The target is transcription elongation factor 1 homolog from Basidiomycota, a member of a family of small zinc-binding proteins that travel with RNA polymerase II. The binding site spans a helical surface of hydrophobic and acidic side chains and the loops beside it.

Target sequence: MGKRKKSTRTPGAGRKKMPPLDTVFTCLFCHHERAVSCKIDDKARIGYLSCKICGQNFSADTDTLSQPIDVYSQWIDACEDVADNY

The binder is a nanobody, starting from this sequence: EVQLVESGGGVVQPGGSLRLSCAASGFTSGIKVDYWYRQAAGIERELIASIDILGSTEYVDSVKGRFTISRDNSENTMYLQMNSLRAEDTGLYYCARSVFDRRRVRFSPKYWGQGTLVTVSS

Predicted complex (target, then binder):
Amino acid sequence: MGKRKKSTRTPGAGRKKMPPLDTVFTCLFCHHERAVSCKIDDKARIGYLSCKICGQNFSADTDTLSQPIDVYSQWIDACEDVADNY
Amino acid sequence: EVQLVESGGGVVQPGGSLRLSCAASGFTSGIKVDYWYRQAAGIERELIASIDILGSTEYVDSVKGRFTISRDNSENTMYLQMNSLRAEDTGLYYCARSVFDRRRVRFSPKYWGQGTLVTVSS
């Protein structure tokens, strides 16, 4: 019988980030995939993103728990707010 | 279910004007890019105008200065104003929309209307 084992995965520990999580994303303006890089300046508590293809950029306030994908999500939310008003 | 329906096509003399409409229904609110394409007999369908998520527009050179794409989100409708029409503008005109899929982090394949015919002839 093959055992699935309750292998040693610890609840909440999750996978270390040794394959990196996605920090590059689709650009909402030029549509190129893997074109937008997100990063966080922890000391300034500001997240940044930019598109290497079309040059679009965005910044937003972050907190100590923010991750690069959260900056991207803030960008999506900001763009959705504008799209809903057009 | 999502739907795009074009209207406003017809027969017009060279130099004339037409305004095409594209009514969208069934789409959720969100990030979208809207397009107008045309297809003349024997030619592949060609992109002629687009309007991005913030309303910035792009045009193919052959229609710049003559055609204007616009969008009214409160009416879920996009438009193509066509002025100074030429015989070579004759064709089937399609609207299209691509929406951002937040779960997949990418834009959808285009949704298409069924087309409206524009004939420019004397």

Residues are numbered sequentially along each chain, without an antibody numbering scheme. All structures and binding effects here are computed predictions rather than measurements. Each mutant is built on and compared with the best design so far, called the baseline.

## Mutant 1: position 31

The mutation is I to L at position 31, in the binder's CDR1 loop, where isoleucine rests against target L28, I76, C79 and E80. Against the baseline, it is predicted to make a better binder, and it is kept.

Leucine holds on to target L28, C79 and E80 but leaves I76. Binder L54 gains target A83, while binder N73 loses target Y86 and binder F107 loses target T26. These contacts do not explain the gain, though leucine's different branching may fit more comfortably.

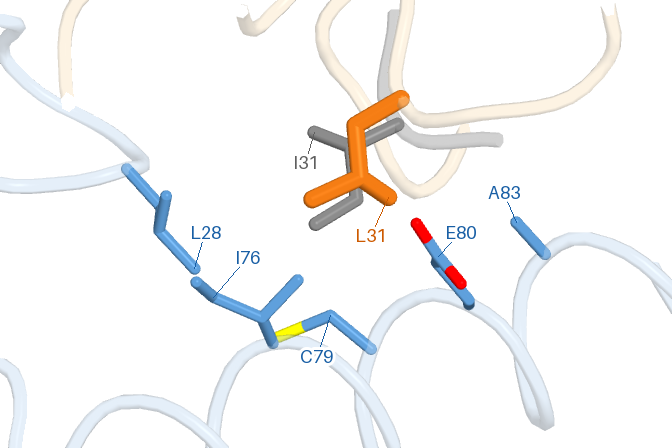
I (gray) to L (orange) at position 31, with target L28, I76, C79, E80 and A83 in blue. The close-ups each come from a single predicted structure, whose polar contacts are dashed; some don't hold up in repeat predictions, and the text doesn't count them.

## Mutant 2: position 105

Next is V to L at position 105, in CDR3. Valine touches target F25 and Y72 and makes a backbone hydrogen bond to target T26. The predicted binding outlook is strongly positive, and L105 joins the baseline.

Leucine keeps the same partners, and binder F100 and F107 both gain contact with target T26. The longer side chain probably fills the space by the two aromatic rings better, helping the loop settle.

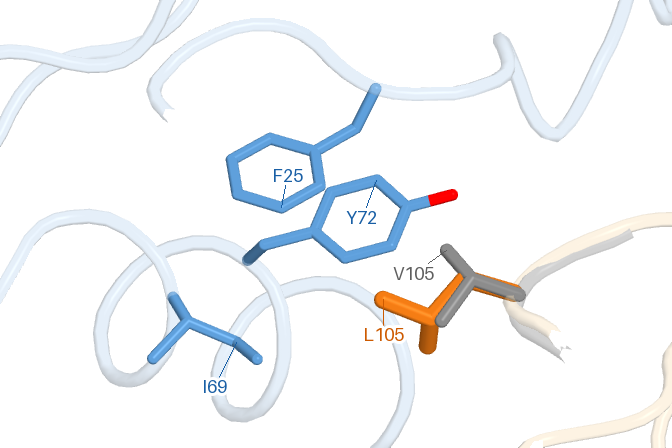
V to L at position 105, with target F25, I69 and Y72.

## Mutant 3: position 31

L to F at position 31 replaces the leucine lying against target L28, C79 and E80. Applied to this binder, it yields much looser predicted binding, so leucine stays.

Phenylalanine reaches those residues plus target I76, but binder I53 loses target C79. The ring may be too bulky, displacing its neighbor. Touching more residues need not mean fitting better.

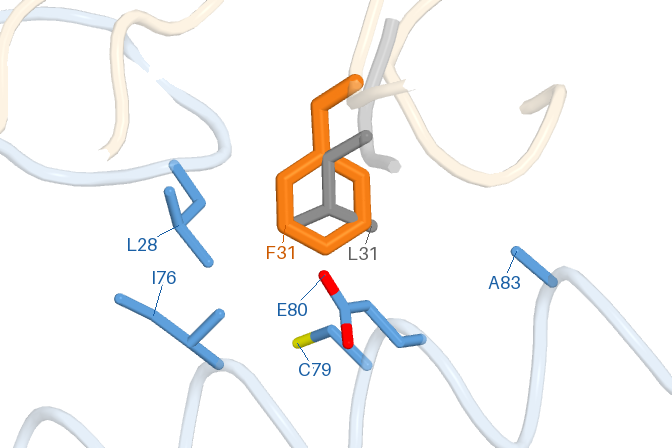
L to F at position 31, with target L28, I76, C79 and E80.

## Mutant 4: positions 31, 33 and 107

This mutant combines L to N at position 31, V to Q at position 33 and F to K at position 107. On the target, the leucine touches L28, C79 and E80, the valine H31, and the phenylalanine T26, L28 and H31. The set is predicted to leave a far poorer binder and is dropped.

No reliable bound structure emerges. Turning three hydrophobic side chains polar probably weakens the packing around target L28 and H31.

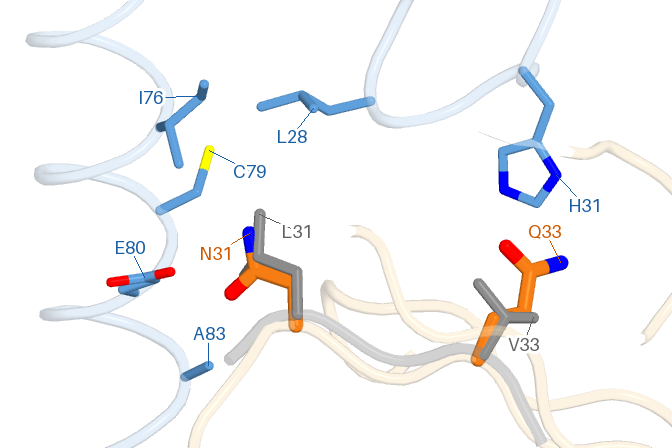
L to N at position 31 and V to Q at position 33, overlaid on the baseline pose near target L28, H31 and C79.

## Mutant 5: position 35

Y to I at position 35 changes a residue that only grazes target H31. The computed outlook for binding is strongly negative, and tyrosine stays.

Isoleucine makes no lasting target contact. Binder I53 loses target L28, F29 and C79 and meets A83 instead, while binder D52 picks up target H31. This rearrangement suggests that the tyrosine helps position CDR2.

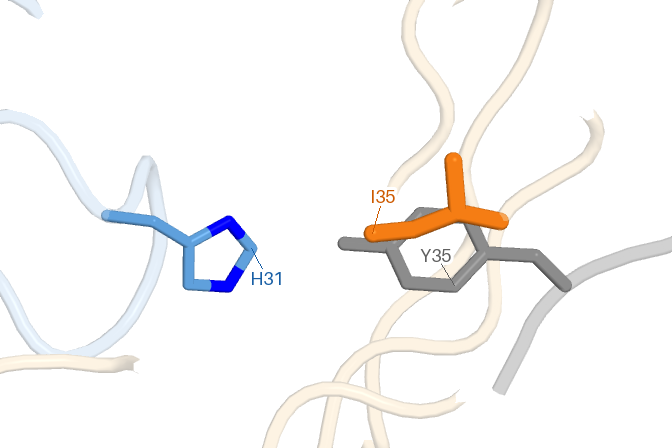
Y to I at position 35, with target H31.

## Mutant 6: positions 52, 100 and 106

The mutations are D to E at position 52, F to R at position 100 and R to Q at position 106. The aspartate brushes target F29, the phenylalanine sits among target T26, L28, Y72 and I76, and the arginine touches target E33. Together they yield a much looser binder in the prediction and are discarded.

The complex cannot be modelled with confidence. Putting a charge into the largely hydrophobic seat of binder F100 is a plausible cause, though this mutant does not isolate it.

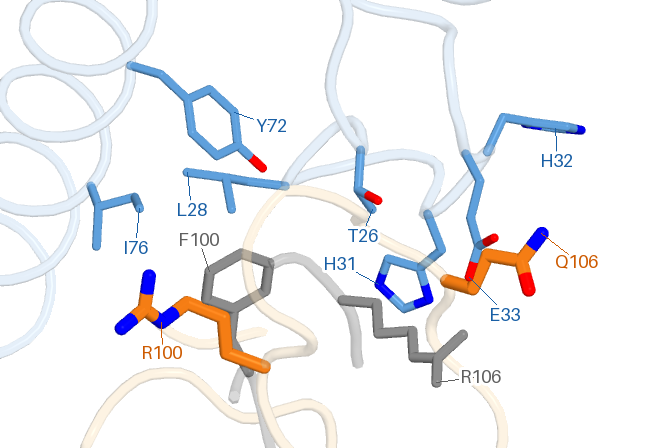
F to R at position 100 and R to Q at position 106, overlaid on the baseline pose near target T26, L28, E33, Y72 and I76.

## Mutant 7: position 54

L to F at position 54 enlarges a CDR2 residue that contacts target F29, V82 and A83. It is predicted to make a poorer binder than the baseline and is not kept.

The ring retains these partners and adds target C79, but binder I53 loses target F29. As at position 31, a rigid ring may crowd that isoleucine.

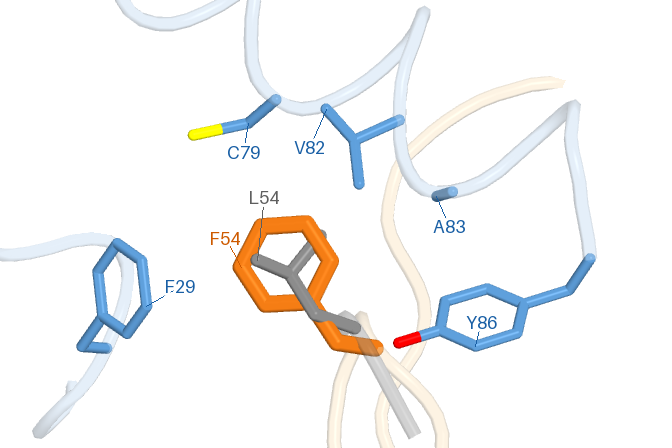
L to F at position 54, with target F29, C79, V82, A83 and Y86.

## Mutant 8: position 54

L to M at position 54 replaces the same leucine beside target F29, V82 and A83. The predicted binding outlook is neutral, so the baseline stands.

Methionine also adds target C79, but binder I53 keeps its contacts, and binder N73 gains target Y86. A flexible chain seems to fit more easily than a ring, without offering an advantage over leucine.

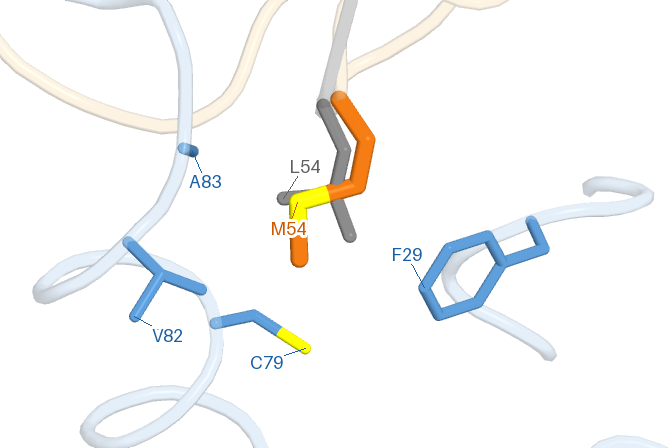
L to M at position 54, with target F29, C79, V82 and A83.

## Mutant 9: positions 30, 102 and 107

Here G to H at position 30 comes with R to Y at position 102 and F to S at position 107. The glycine skims target E80. The arginine lies on target I76 and forms salt bridges with D77 and E80, and the phenylalanine covers target T26, L28 and H31. The combination yields far looser predicted binding and is dropped.

The binder's placement becomes uncertain. Losing the charge pairing and an aromatic contact together could explain this.

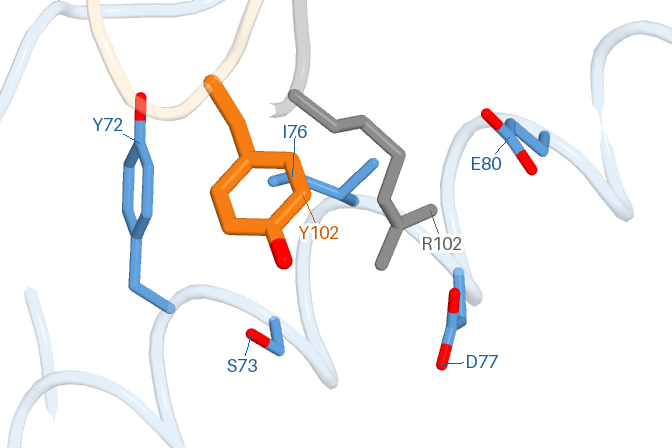
R to Y at position 102, overlaid on the baseline pose near target I76, D77 and E80.

## Mutant 10: positions 30, 33 and 107

This mutant carries G to K at position 30, V to F at position 33 and F to Y at position 107. The glycine lies at the edge of target E80, the valine touches target H31, and the phenylalanine meets target T26, L28 and H31. The set is predicted to make a better binder, and all three mutations enter the baseline.

Lysine lies against target E80 and D84, the new phenylalanine spans target F29 and H31, and tyrosine keeps target L28 and H31 while hydrogen bonding to the L28 backbone. Binder framework residues R71 and N73 gain hydrogen bonds to the backbone of target Y86 and D84, respectively, and binder L54 trades target V82 and A83 for Y86. Complementary charge and the new hydrogen bonds may both help, but this mutant cannot apportion the credit.

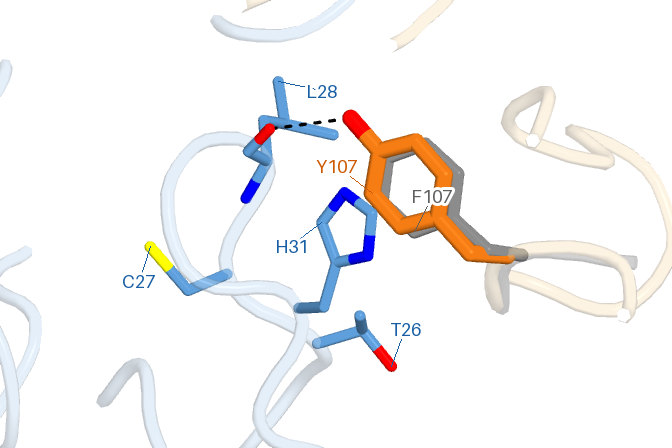
F to Y at position 107, with target T26, C27, L28 and H31.

## Mutant 11: positions 102, 105 and 107

The mutations are R to Y at position 102, L to T at position 105 and Y to S at position 107. The arginine pairs with target D77 and E80, the leucine meets target F25 and Y72, and the tyrosine covers target L28 and H31. The computed binding outlook is strongly negative, and none is kept.

There is no dependable pose to inspect. CDR3 probably suffers from giving up charge and hydrophobic bulk at once.

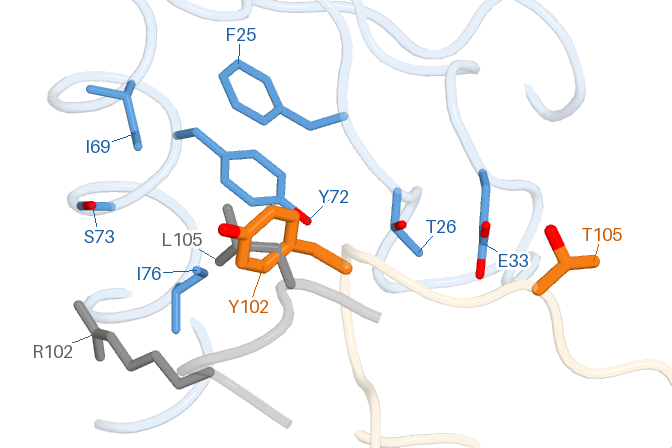
L to T at position 105 and R to Y at position 102, overlaid on the baseline pose near target F25, Y72, S73 and I76.

## Mutant 12: positions 54, 105 and 106

L to F at position 54 is joined by L to G at position 105 and R to G at position 106. Binder L54 touches target F29 and Y86, binder L105 target F25 and Y72, and binder R106 target E33. These mutations yield a much looser modelled binder, leaving the baseline as it is.

Phenylalanine adds target C79, V82 and A83. Binder G105 keeps the backbone bond to target T26 but loses both aromatic partners, and binder G106 loses target E33. The glycines likely cost packing and loop rigidity, while the phenylalanine was already unfavorable alone.

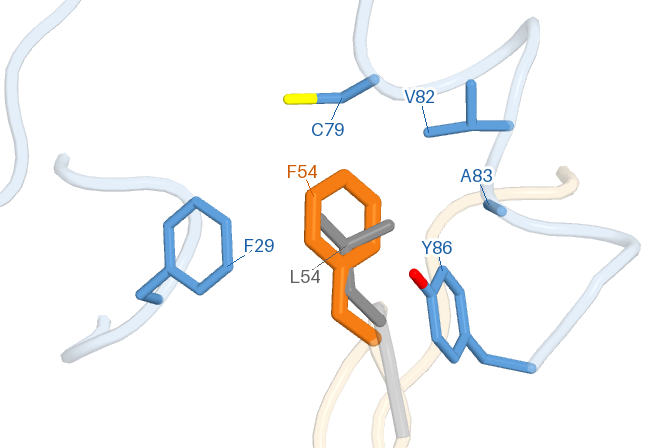
L to F at position 54, with target F29, C79, V82, A83 and Y86.

## Mutant 13: position 106

R to K at position 106 alters the residue resting on target E33. Binding is predicted to be about unchanged, and arginine stays.

Lysine makes the same contact, suggesting that either long, positive side chain suits this acidic neighbor.

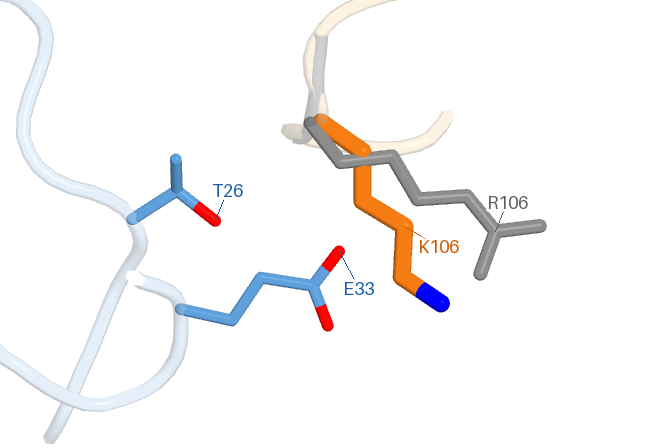
R to K at position 106, with target T26 and E33.

## Mutant 14: position 33

F to V at position 33 restores the starting residue, removing a ring that touches target F29 and H31. The expected effect on binding is neutral, and the baseline keeps phenylalanine.

Valine touches only target H31, so the ring's contact with F29 seems dispensable. The gain in mutant 10 therefore probably comes from binder K30, Y107 or both.

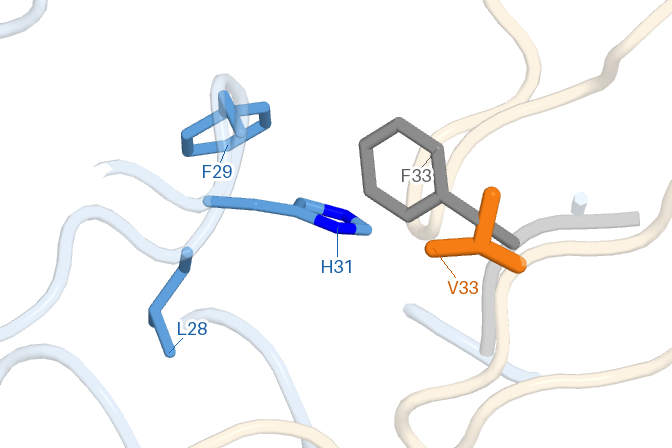
F to V at position 33, with target L28, F29 and H31.

## Mutant 15: positions 33, 51 and 102

This set is F to L at position 33, I to H at position 51 and R to N at position 102. The phenylalanine contacts target F29 and H31, the isoleucine just reaches target Y86, and the arginine bridges target D77 and E80. It yields far weaker predicted binding and is set aside.

No clear binding arrangement is found. Short, neutral asparagine cannot replace the salt bridges, though histidine might also disturb CDR2.

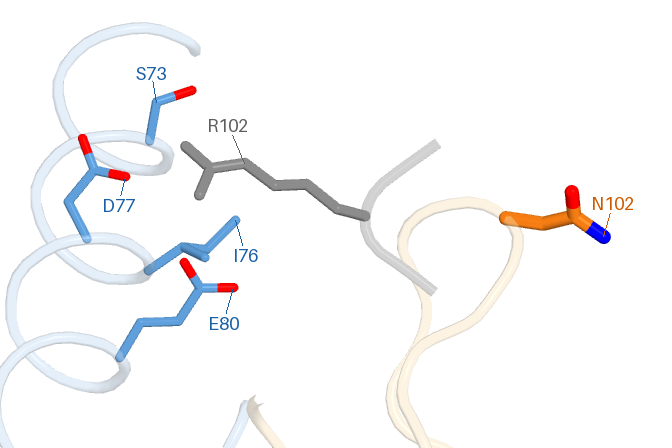
R to N at position 102, overlaid on the baseline pose near target S73, I76, D77 and E80.

## Mutant 16: positions 55, 102 and 107

G to L at position 55 accompanies R to E at position 102 and Y to G at position 107. The glycine grazes target Y86, the arginine pairs with target D77 and E80, and the tyrosine lies on target L28 and H31. The mutant is predicted to be a far poorer binder and is dropped.

Its pose is unresolved. Glutamate would probably repel the acidic helix, but the other mutations may contribute too.

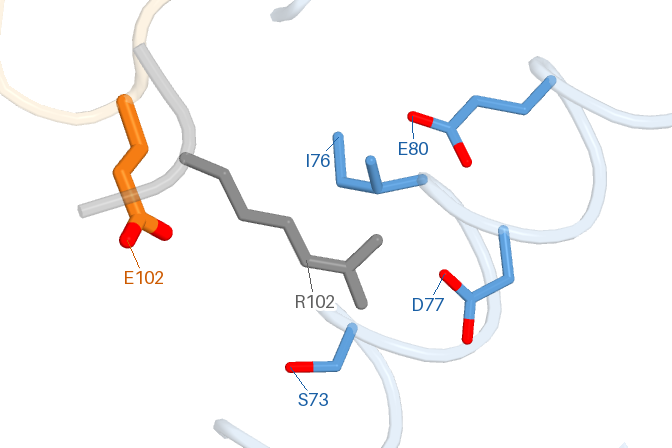
R to E at position 102, with target S73, I76, D77 and E80.

## Mutant 17: position 100

F to D at position 100 replaces the ring nestled among target T26, L28, Y72 and I76. The predicted binding outlook is strongly negative, so phenylalanine remains.

This mutation alone is enough to leave the binder without a credible placement. Aspartate is small and costly to strip of water, so it likely suits this hydrophobic patch poorly. Arginine in mutant 6 is consistent with the patch disfavoring either charge.

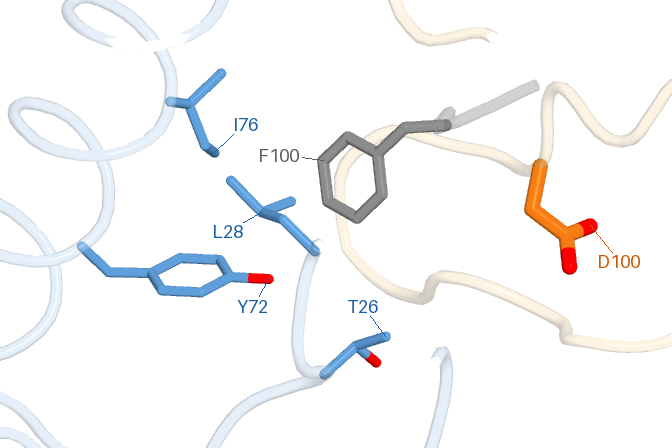
F to D at position 100, overlaid on the baseline pose near target T26, L28, Y72 and I76.

## Mutant 18: positions 30, 105 and 107

The mutations are K to Y at position 30, L to R at position 105 and Y to N at position 107. The lysine touches target E80 and D84, the leucine target F25 and Y72, and the tyrosine target L28 and H31. They yield a much looser computed binder and are not kept.

The model is too uncertain to show contacts. Plausible costs are a charge removed from beside the acids, another placed against a hydrophobic surface, and the missing ring at position 107.

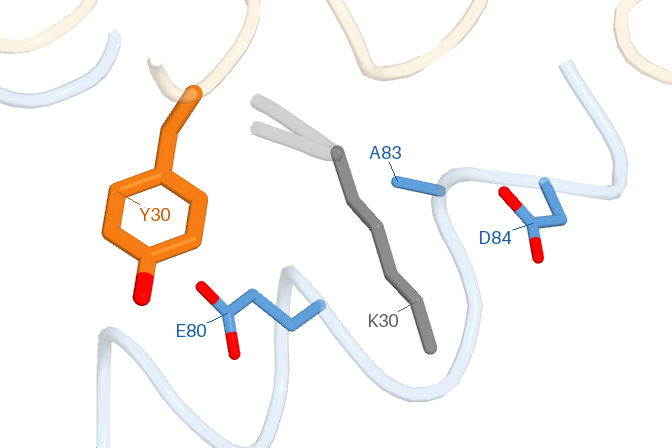
K to Y at position 30, overlaid on the baseline pose near target E80, A83 and D84.

## Mutant 19: positions 52, 105 and 106

D to N at position 52 comes with L to P at position 105 and R to D at position 106. The aspartate brushes target F29, the leucine engages target F25, T26 and Y72, and the arginine meets target E33. The set is predicted to leave a far poorer binder, and the baseline stands.

Asparagine contacts target F29 and hydrogen bonds to its backbone, but the new aspartate finds no stable partner. Proline loses target F25 and Y72 along with the backbone bond to T26. Its lack of an amide hydrogen, and repulsion between binder D106 and target E33, could each pull this stretch of CDR3 away.

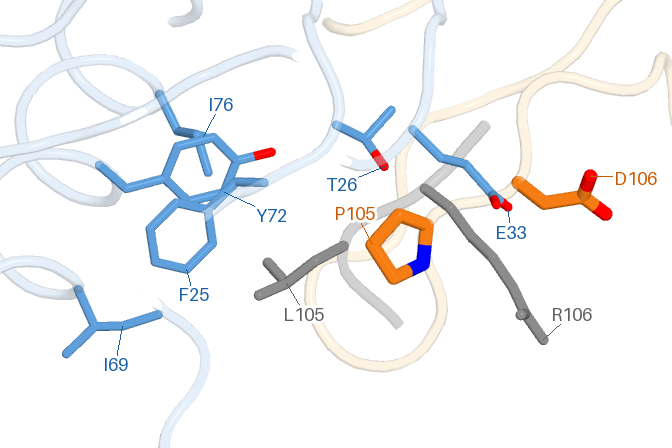
L to P at position 105 and R to D at position 106, with target F25, T26, E33 and Y72.

## What this target wants

The best design overall is mutant 10, which has a confidently modelled interface and is predicted to bind far better than the start. It carries G to K at position 30, I to L at position 31, V to F at position 33, V to L at position 105 and F to Y at position 107.

Its sequence: EVQLVESGGGVVQPGGSLRLSCAASGFTSKLKFDYWYRQAAGIERELIASIDILGSTEYVDSVKGRFTISRDNSENTMYLQMNSLRAEDTGLYYCARSVFDRRRLRYSPKYWGQGTLVTVSS

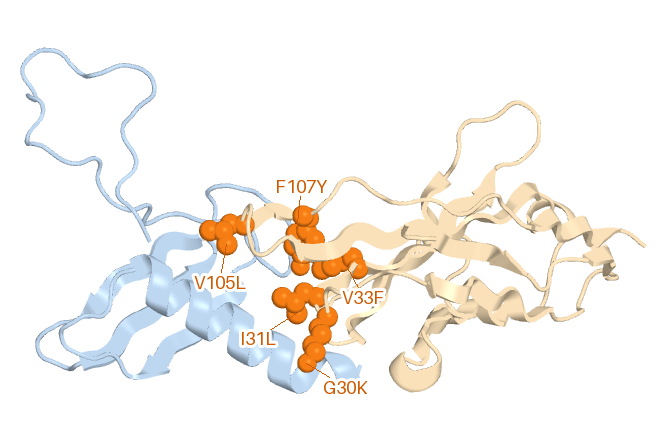
The whole final complex, with the target in pale blue, the binder in pale orange and side chains that differ from the start as orange spheres.

The predictions favor hydrophobic side chains of well-matched size at the heart of the interface. Binder F100 sits among target L28, Y72 and I76, binder L105 meets target F25 and Y72 while bonding through its backbone to T26, and binder L31 and I53 cover target L28 and C79. Binder Y35 appears to support this arrangement despite little direct contact.

Around that core, they favor positive residues facing the target's acids: binder R102 at target D77 and E80, binder K30 near target E80 and D84, and arginine or lysine at position 106 beside target E33. They also favor an aromatic residue at position 107, over target L28 and H31. The case for these charges and this ring rests on combined mutations, so it is less certain.

Binder position 33 accepts valine or phenylalanine, and position 54 leucine or methionine. The predictions argue against phenylalanine at 31 or 54, isoleucine at 35 and aspartate at 100. More tentatively, they disfavor removing the positive charge at 102 or the ring at 107, and placing glycine, proline or a polar residue at 105.